A minibinder against the Chloroflexota nucleoid-associated protein A2Z77_09010

The starting design is a 94-residue, three-helix minibinder that lays its third helix along the N-terminal helix of the target, nucleoid-associated protein A2Z77_09010. All structures here are computational predictions, and every outcome is calculated from the modelled interface rather than measured.

Target sequence: MDKSILRQAQQLQAKLAKAQEELGNITVEAGSGGGAVKVVMDGHQKVRSVEISPEVVAAGDIDLLQDLVMTAVNEAITKSQELVNKHLSSLTGGLNIPGLL

Starting design: SRELRRLARQVRRTARRMRRLARTGVDLAILRALIAQLLRIARGFFRWARRFRRAARHHHPTPAEREELRDAIALGRVLRRFARHLRFFVRLQQ

Binder L75, V78, F82, L86 and F89 form a hydrophobic stripe that follows the target from M1 to L23, while binder H85 hydrogen-bonds to target Q13 and Q20. The binder's C-terminal end reaches target H44, Q45, Q81 and V84, and its first helix meets target I5, T92 and N96. Each variant is made from, and compared with, the best design so far, called the template.

Q93L changes a glutamine at the end of helix 3 that rests against target Q81 and hydrogen-bonds to its backbone. Set against the target, this variant gives a predicted gain in affinity. The leucine gives up the hydrogen bond and lies against target V84 and N85, suggesting that nonpolar contact is worth more here. Q93L enters the template.

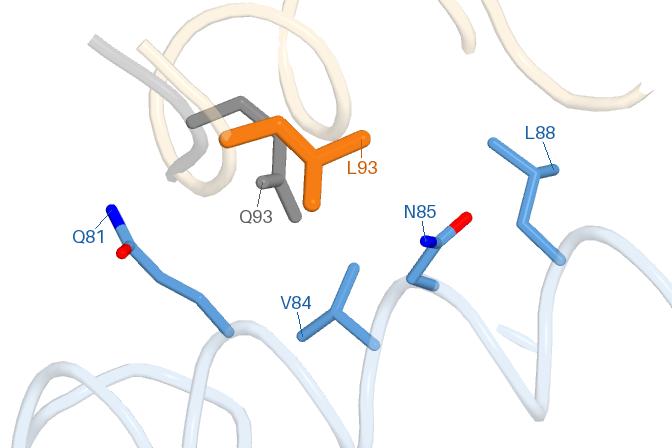
Q93L near target Q81, V84, N85 and L88, with the old side chain gray, the new one orange and target residues blue. In every panel, a dashed line is a polar contact in that particular model; a bond that most other predictions lack is treated as absent in the text.

F52Y adds a hydroxyl to a helix 2 residue with no persistent target contact. Bearing this edit, the binder is predicted to bind with about the same strength. The tyrosine does not engage the target either, and the template keeps F52.

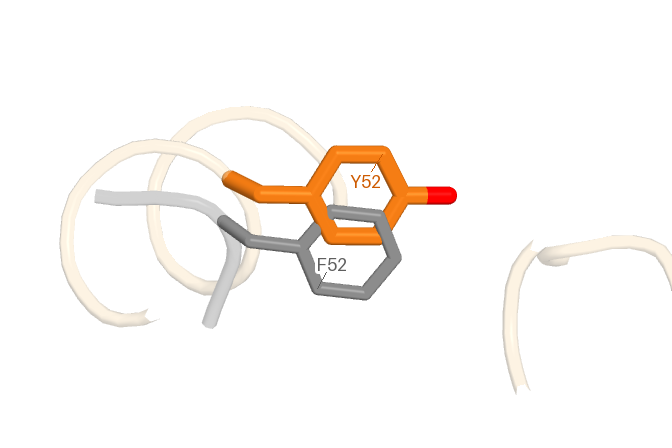
F52Y, with no target residue close enough to draw.

E68W replaces a helix 3 glutamate that hydrogen-bonds to the backbone of target M1. Here the edit keeps modelled binding steady. The tryptophan only grazes M1, but binder D71 picks up contact with that methionine, perhaps offsetting the lost bond. E68 stays.

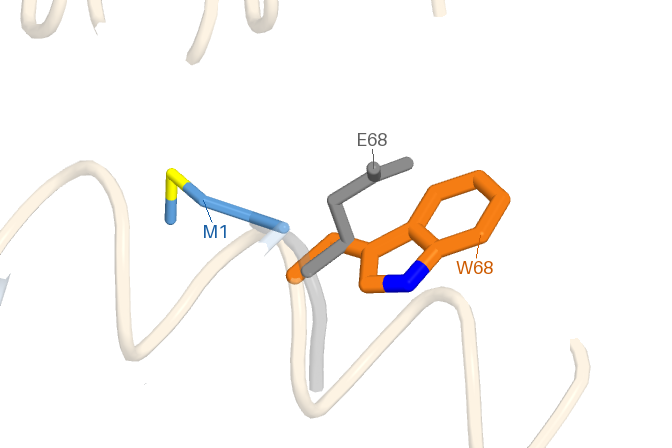
E68W beside target M1.

V11Y enlarges a helix 1 valine that touches target I5. The variant is expected to bind about as strongly as the template. The ring reaches target A9 as well as I5, but contacts elsewhere are both made and broken, possibly cancelling out. The edit is not kept.

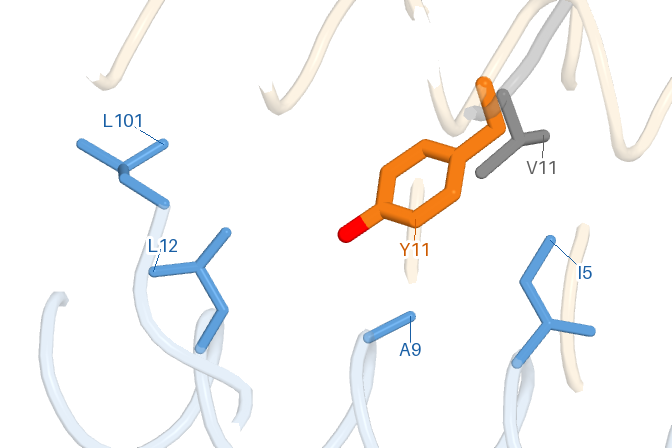
V11Y with target I5, A9, L12 and L101.

A72L lengthens a helix 3 alanine that just brushes target M1. The variant shows reduced predicted binding and is dropped. The leucine finds no lasting contact, and binder F45 and E68 lose their interactions with M1, which now meets binder L4. The added bulk may displace the target's N-terminus.

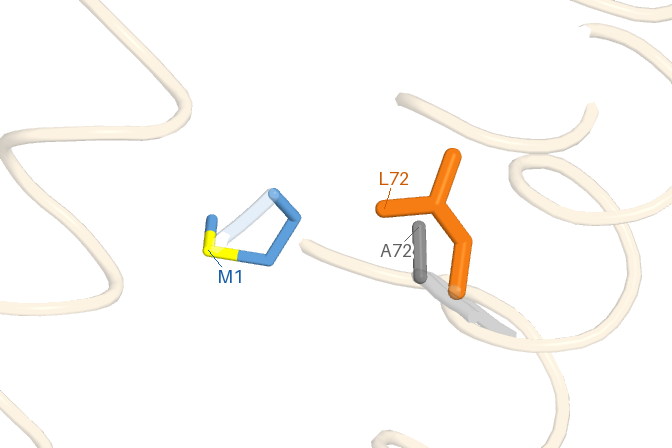
A72L beside target M1.

R19Y replaces a helix 1 arginine lying against L95 and N96 in the target's tail. The computed result is essentially no change in affinity. The tyrosine keeps target L95 and exchanges N96 for L101, apparently an even trade, so R19 remains.

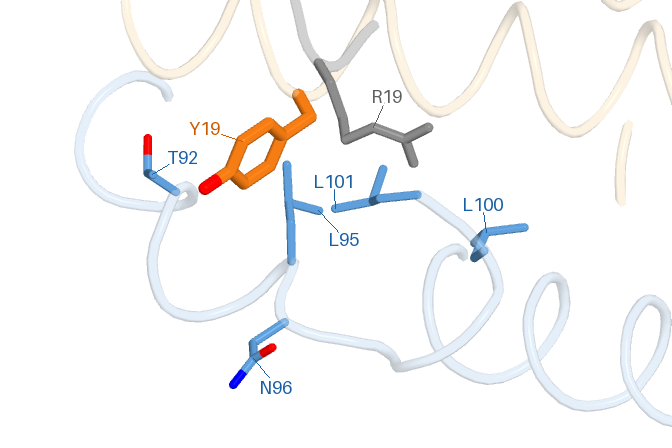
R19Y with target T92, L95, N96, L100 and L101.

L92Y alters a leucine near the end of helix 3 that nestles against target H44, Q45 and V84, its backbone hydrogen-bonded to Q45 and Q81. With this substitution, the binder is predicted to bind far less strongly, and L92 stays. The tyrosine retains those contacts and adds a hydrogen bond to the H44 backbone, while binder R12 and R19 lose contact with target I5 and N96, respectively. The ring may fit poorly, but the local contacts do not explain so large a loss.

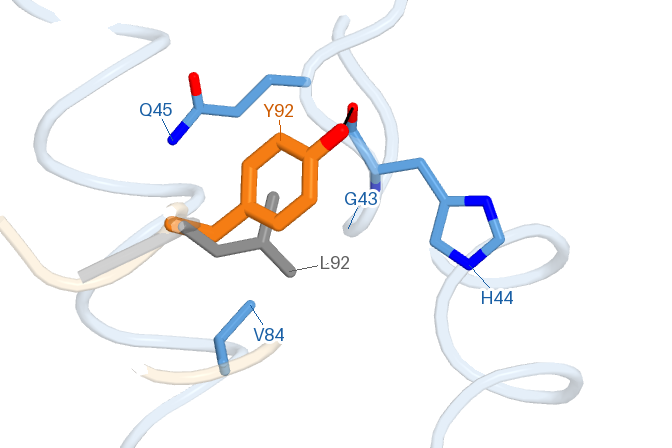
L92Y with target G43, H44, Q45 and V84.

R19W puts an indole in place of the arginine that touches target L95 and N96. Here computed binding holds level. The tryptophan contacts target N96 and L101. As with tyrosine, the tail seems to accommodate a ring without rewarding it, and the template is unchanged.

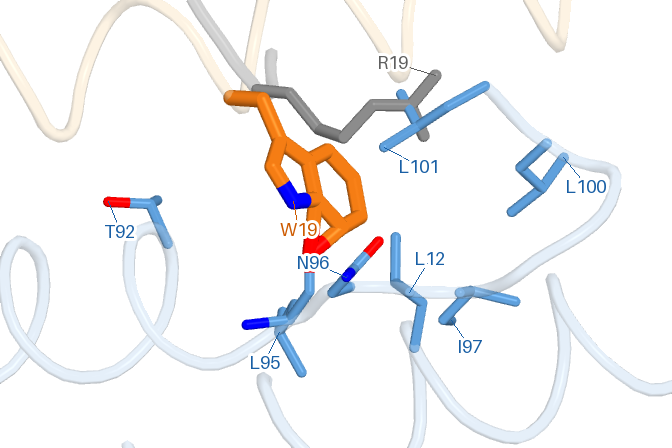
R19W with target L12, T92, L95, N96, I97, L100 and L101.

L86M swaps a helix 3 leucine that sits against target L16. The variant is expected to bind about as well. Methionine makes only glancing contact with L16, but probably preserves enough of the stripe's nonpolar character. The template keeps L86.

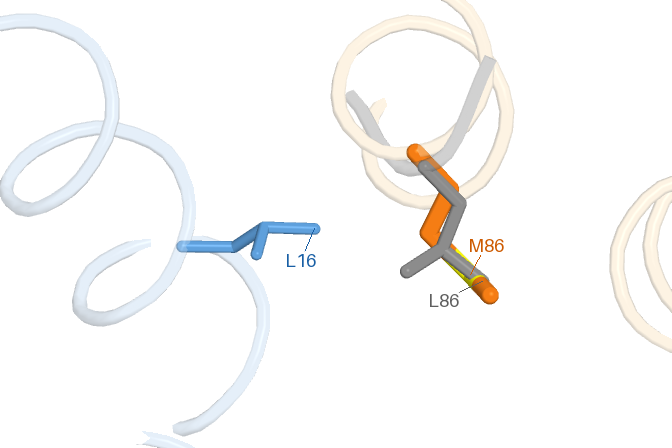
L86M beside target L16.

L86Q places an amide at that same contact with target L16. This variant shows sharply reduced binding in the prediction and is discarded. The glutamine leaves L16 to touch and hydrogen-bond with target T92, while binder E68 and L75 lose interactions with target M1, and binder D71 with target L6. Since methionine is tolerated, polarity is the likely cause, apparently shifting how the two proteins sit together.

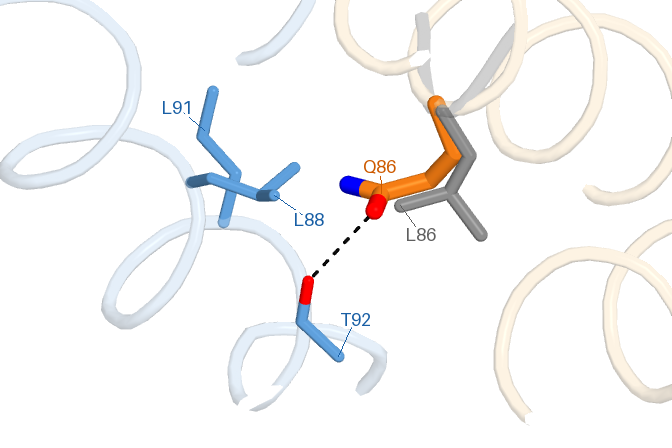
L86Q, with the old binder laid onto the new pose, near target L88, L91 and T92.

L92H puts an imidazole where leucine meets target H44, Q45 and V84. The calculation gives a large loss in affinity, so L92 is retained. Histidine keeps these neighbours and hydrogen-bonds to the H44 backbone, but its own backbone no longer bonds to target Q45 and Q81. Together with L92Y, this suggests that the site prefers an aliphatic side chain to a ring with a polar group.

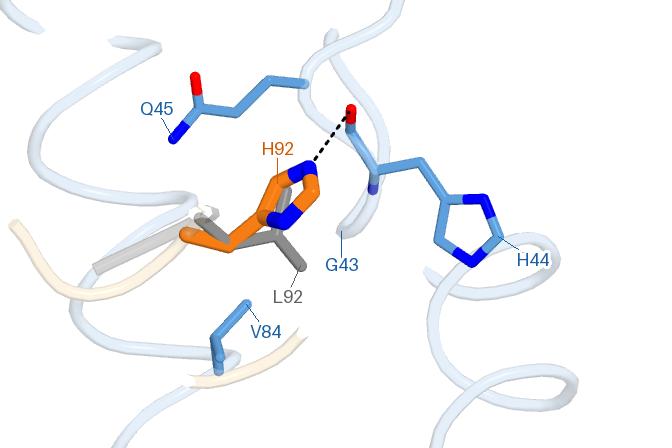
L92H with target G43, H44, Q45 and V84.

F88A removes a helix 3 ring that leans on target Q20 and H44. Carrying alanine, the binder is predicted to bind less strongly. The methyl group hardly reaches Q20 and misses H44, so the ring probably matters as a bridge between those two parts of the target. F88 stays.

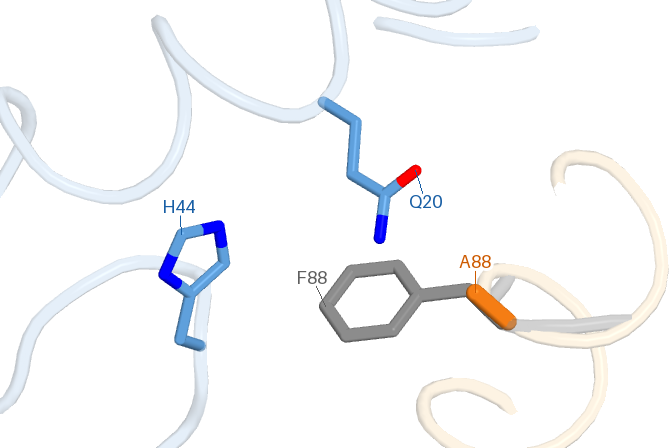
F88A with target Q20 and H44.

L93T exchanges the leucine against target V84 and N85 for a shorter, more polar residue. Here the edit greatly lowers modelled binding and is not kept. Threonine touches only V84, and neighbouring binder L92 loses its backbone hydrogen bond to target Q81. With leucine also ahead of glutamine, the position seems to need both reach and nonpolar surface.

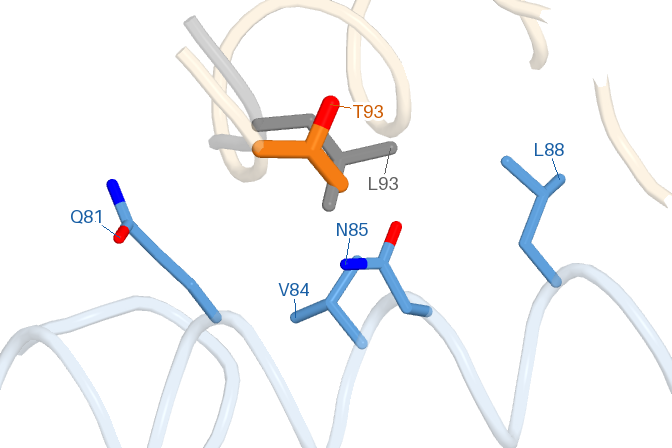
L93T with target Q81, V84, N85 and L88.

E67G removes a helix 3 side chain that forms a salt bridge with target K3. The variant is expected to bind about as strongly. Glycine makes no stable target contact, so the bridge, at the edge of the interface, probably contributes little. The template retains E67.

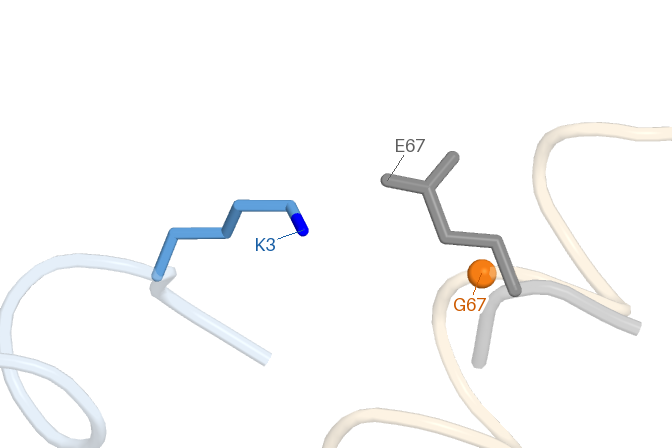
E67G beside target K3.

F82V shrinks a residue in the middle of helix 3 that contacts target L12, Q13 and L16. The variant shows improved predicted binding. Valine still reaches all three, while in helix 1 binder R12 gains a salt bridge to target D2, binder R16 meets target L101, and binder A15 moves from target L101 to L100. Binder R19 loses target N96, and binder F89 loses target L16. The smaller side chain may let the helices settle together more comfortably. F82V joins Q93L in the template.

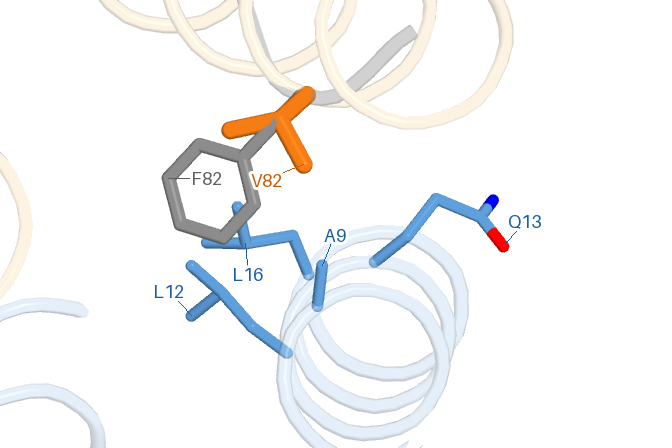
F82V with target A9, L12, Q13 and L16.

I30A trims a helix 2 isoleucine that has no sustained contact with the target. The computed affinity is about the same. Alanine likewise stays off the interface, the likely reason, and I30 is kept.

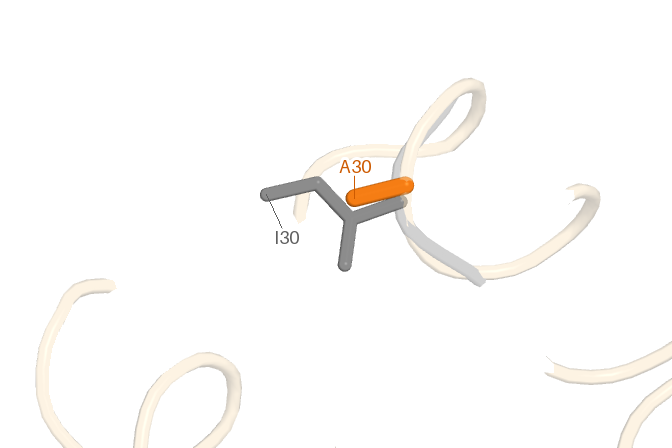
I30A, with no target residue close enough to draw.

L28P puts proline at another helix 2 position without a regular target partner. Bearing it, the binder has roughly unchanged predicted strength. Proline finds no partner either. Nearby, binder V26 gains a backbone hydrogen bond to target N85 and binder A22 trades target T92 for S89 and G93, while binder V82 loses target L12. These shifts seem to balance, and the edit is not carried forward.

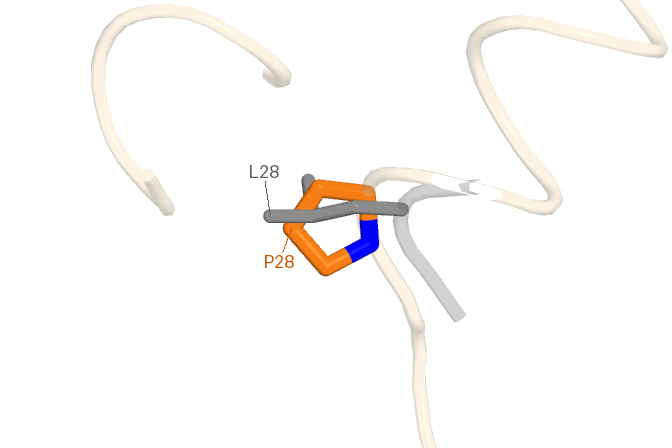
L28P, with no target residue close enough to draw.

The best design overall is F82V+Q93L, predicted to bind far better than the starting design.

Its sequence: SRELRRLARQVRRTARRMRRLARTGVDLAILRALIAQLLRIARGFFRWARRFRRAARHHHPTPAEREELRDAIALGRVLRRVARHLRFFVRLLQ

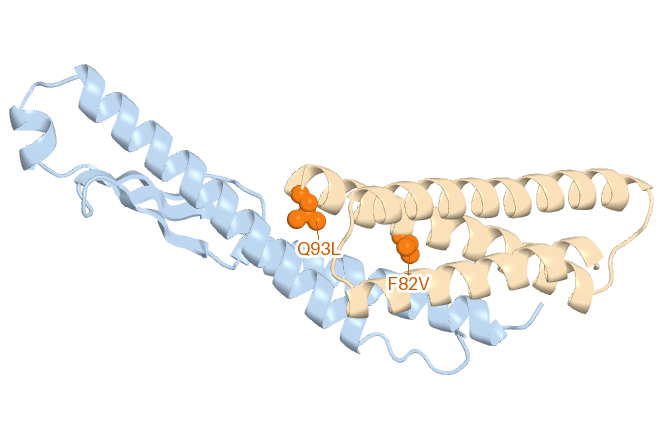
The whole final complex, with the target pale blue, the binder pale orange and the F82V and Q93L side chains as orange spheres.

The predictions favor a binder whose third helix carries the interface on a nonpolar face: a compact valine at 82, leucine or methionine at 86, an aromatic ring at 88, and leucines at 92 and 93 around target V84, with the backbone hydrogen bonds to target Q45 and Q81 intact. Binder L75, V78, H85 and F89 also line this interface, though no variant tests them. The predictions disfavor polar side chains at 86 and 93, tyrosine or histidine at 92, truncation at 88 and added bulk at 72, and a new hydrogen bond rescues none of the polar edits at 86 or 92. They are largely indifferent to aromatics at 11, 19 and 68, to the salt bridge at 67, and to the helix 2 edits that lie off the interface.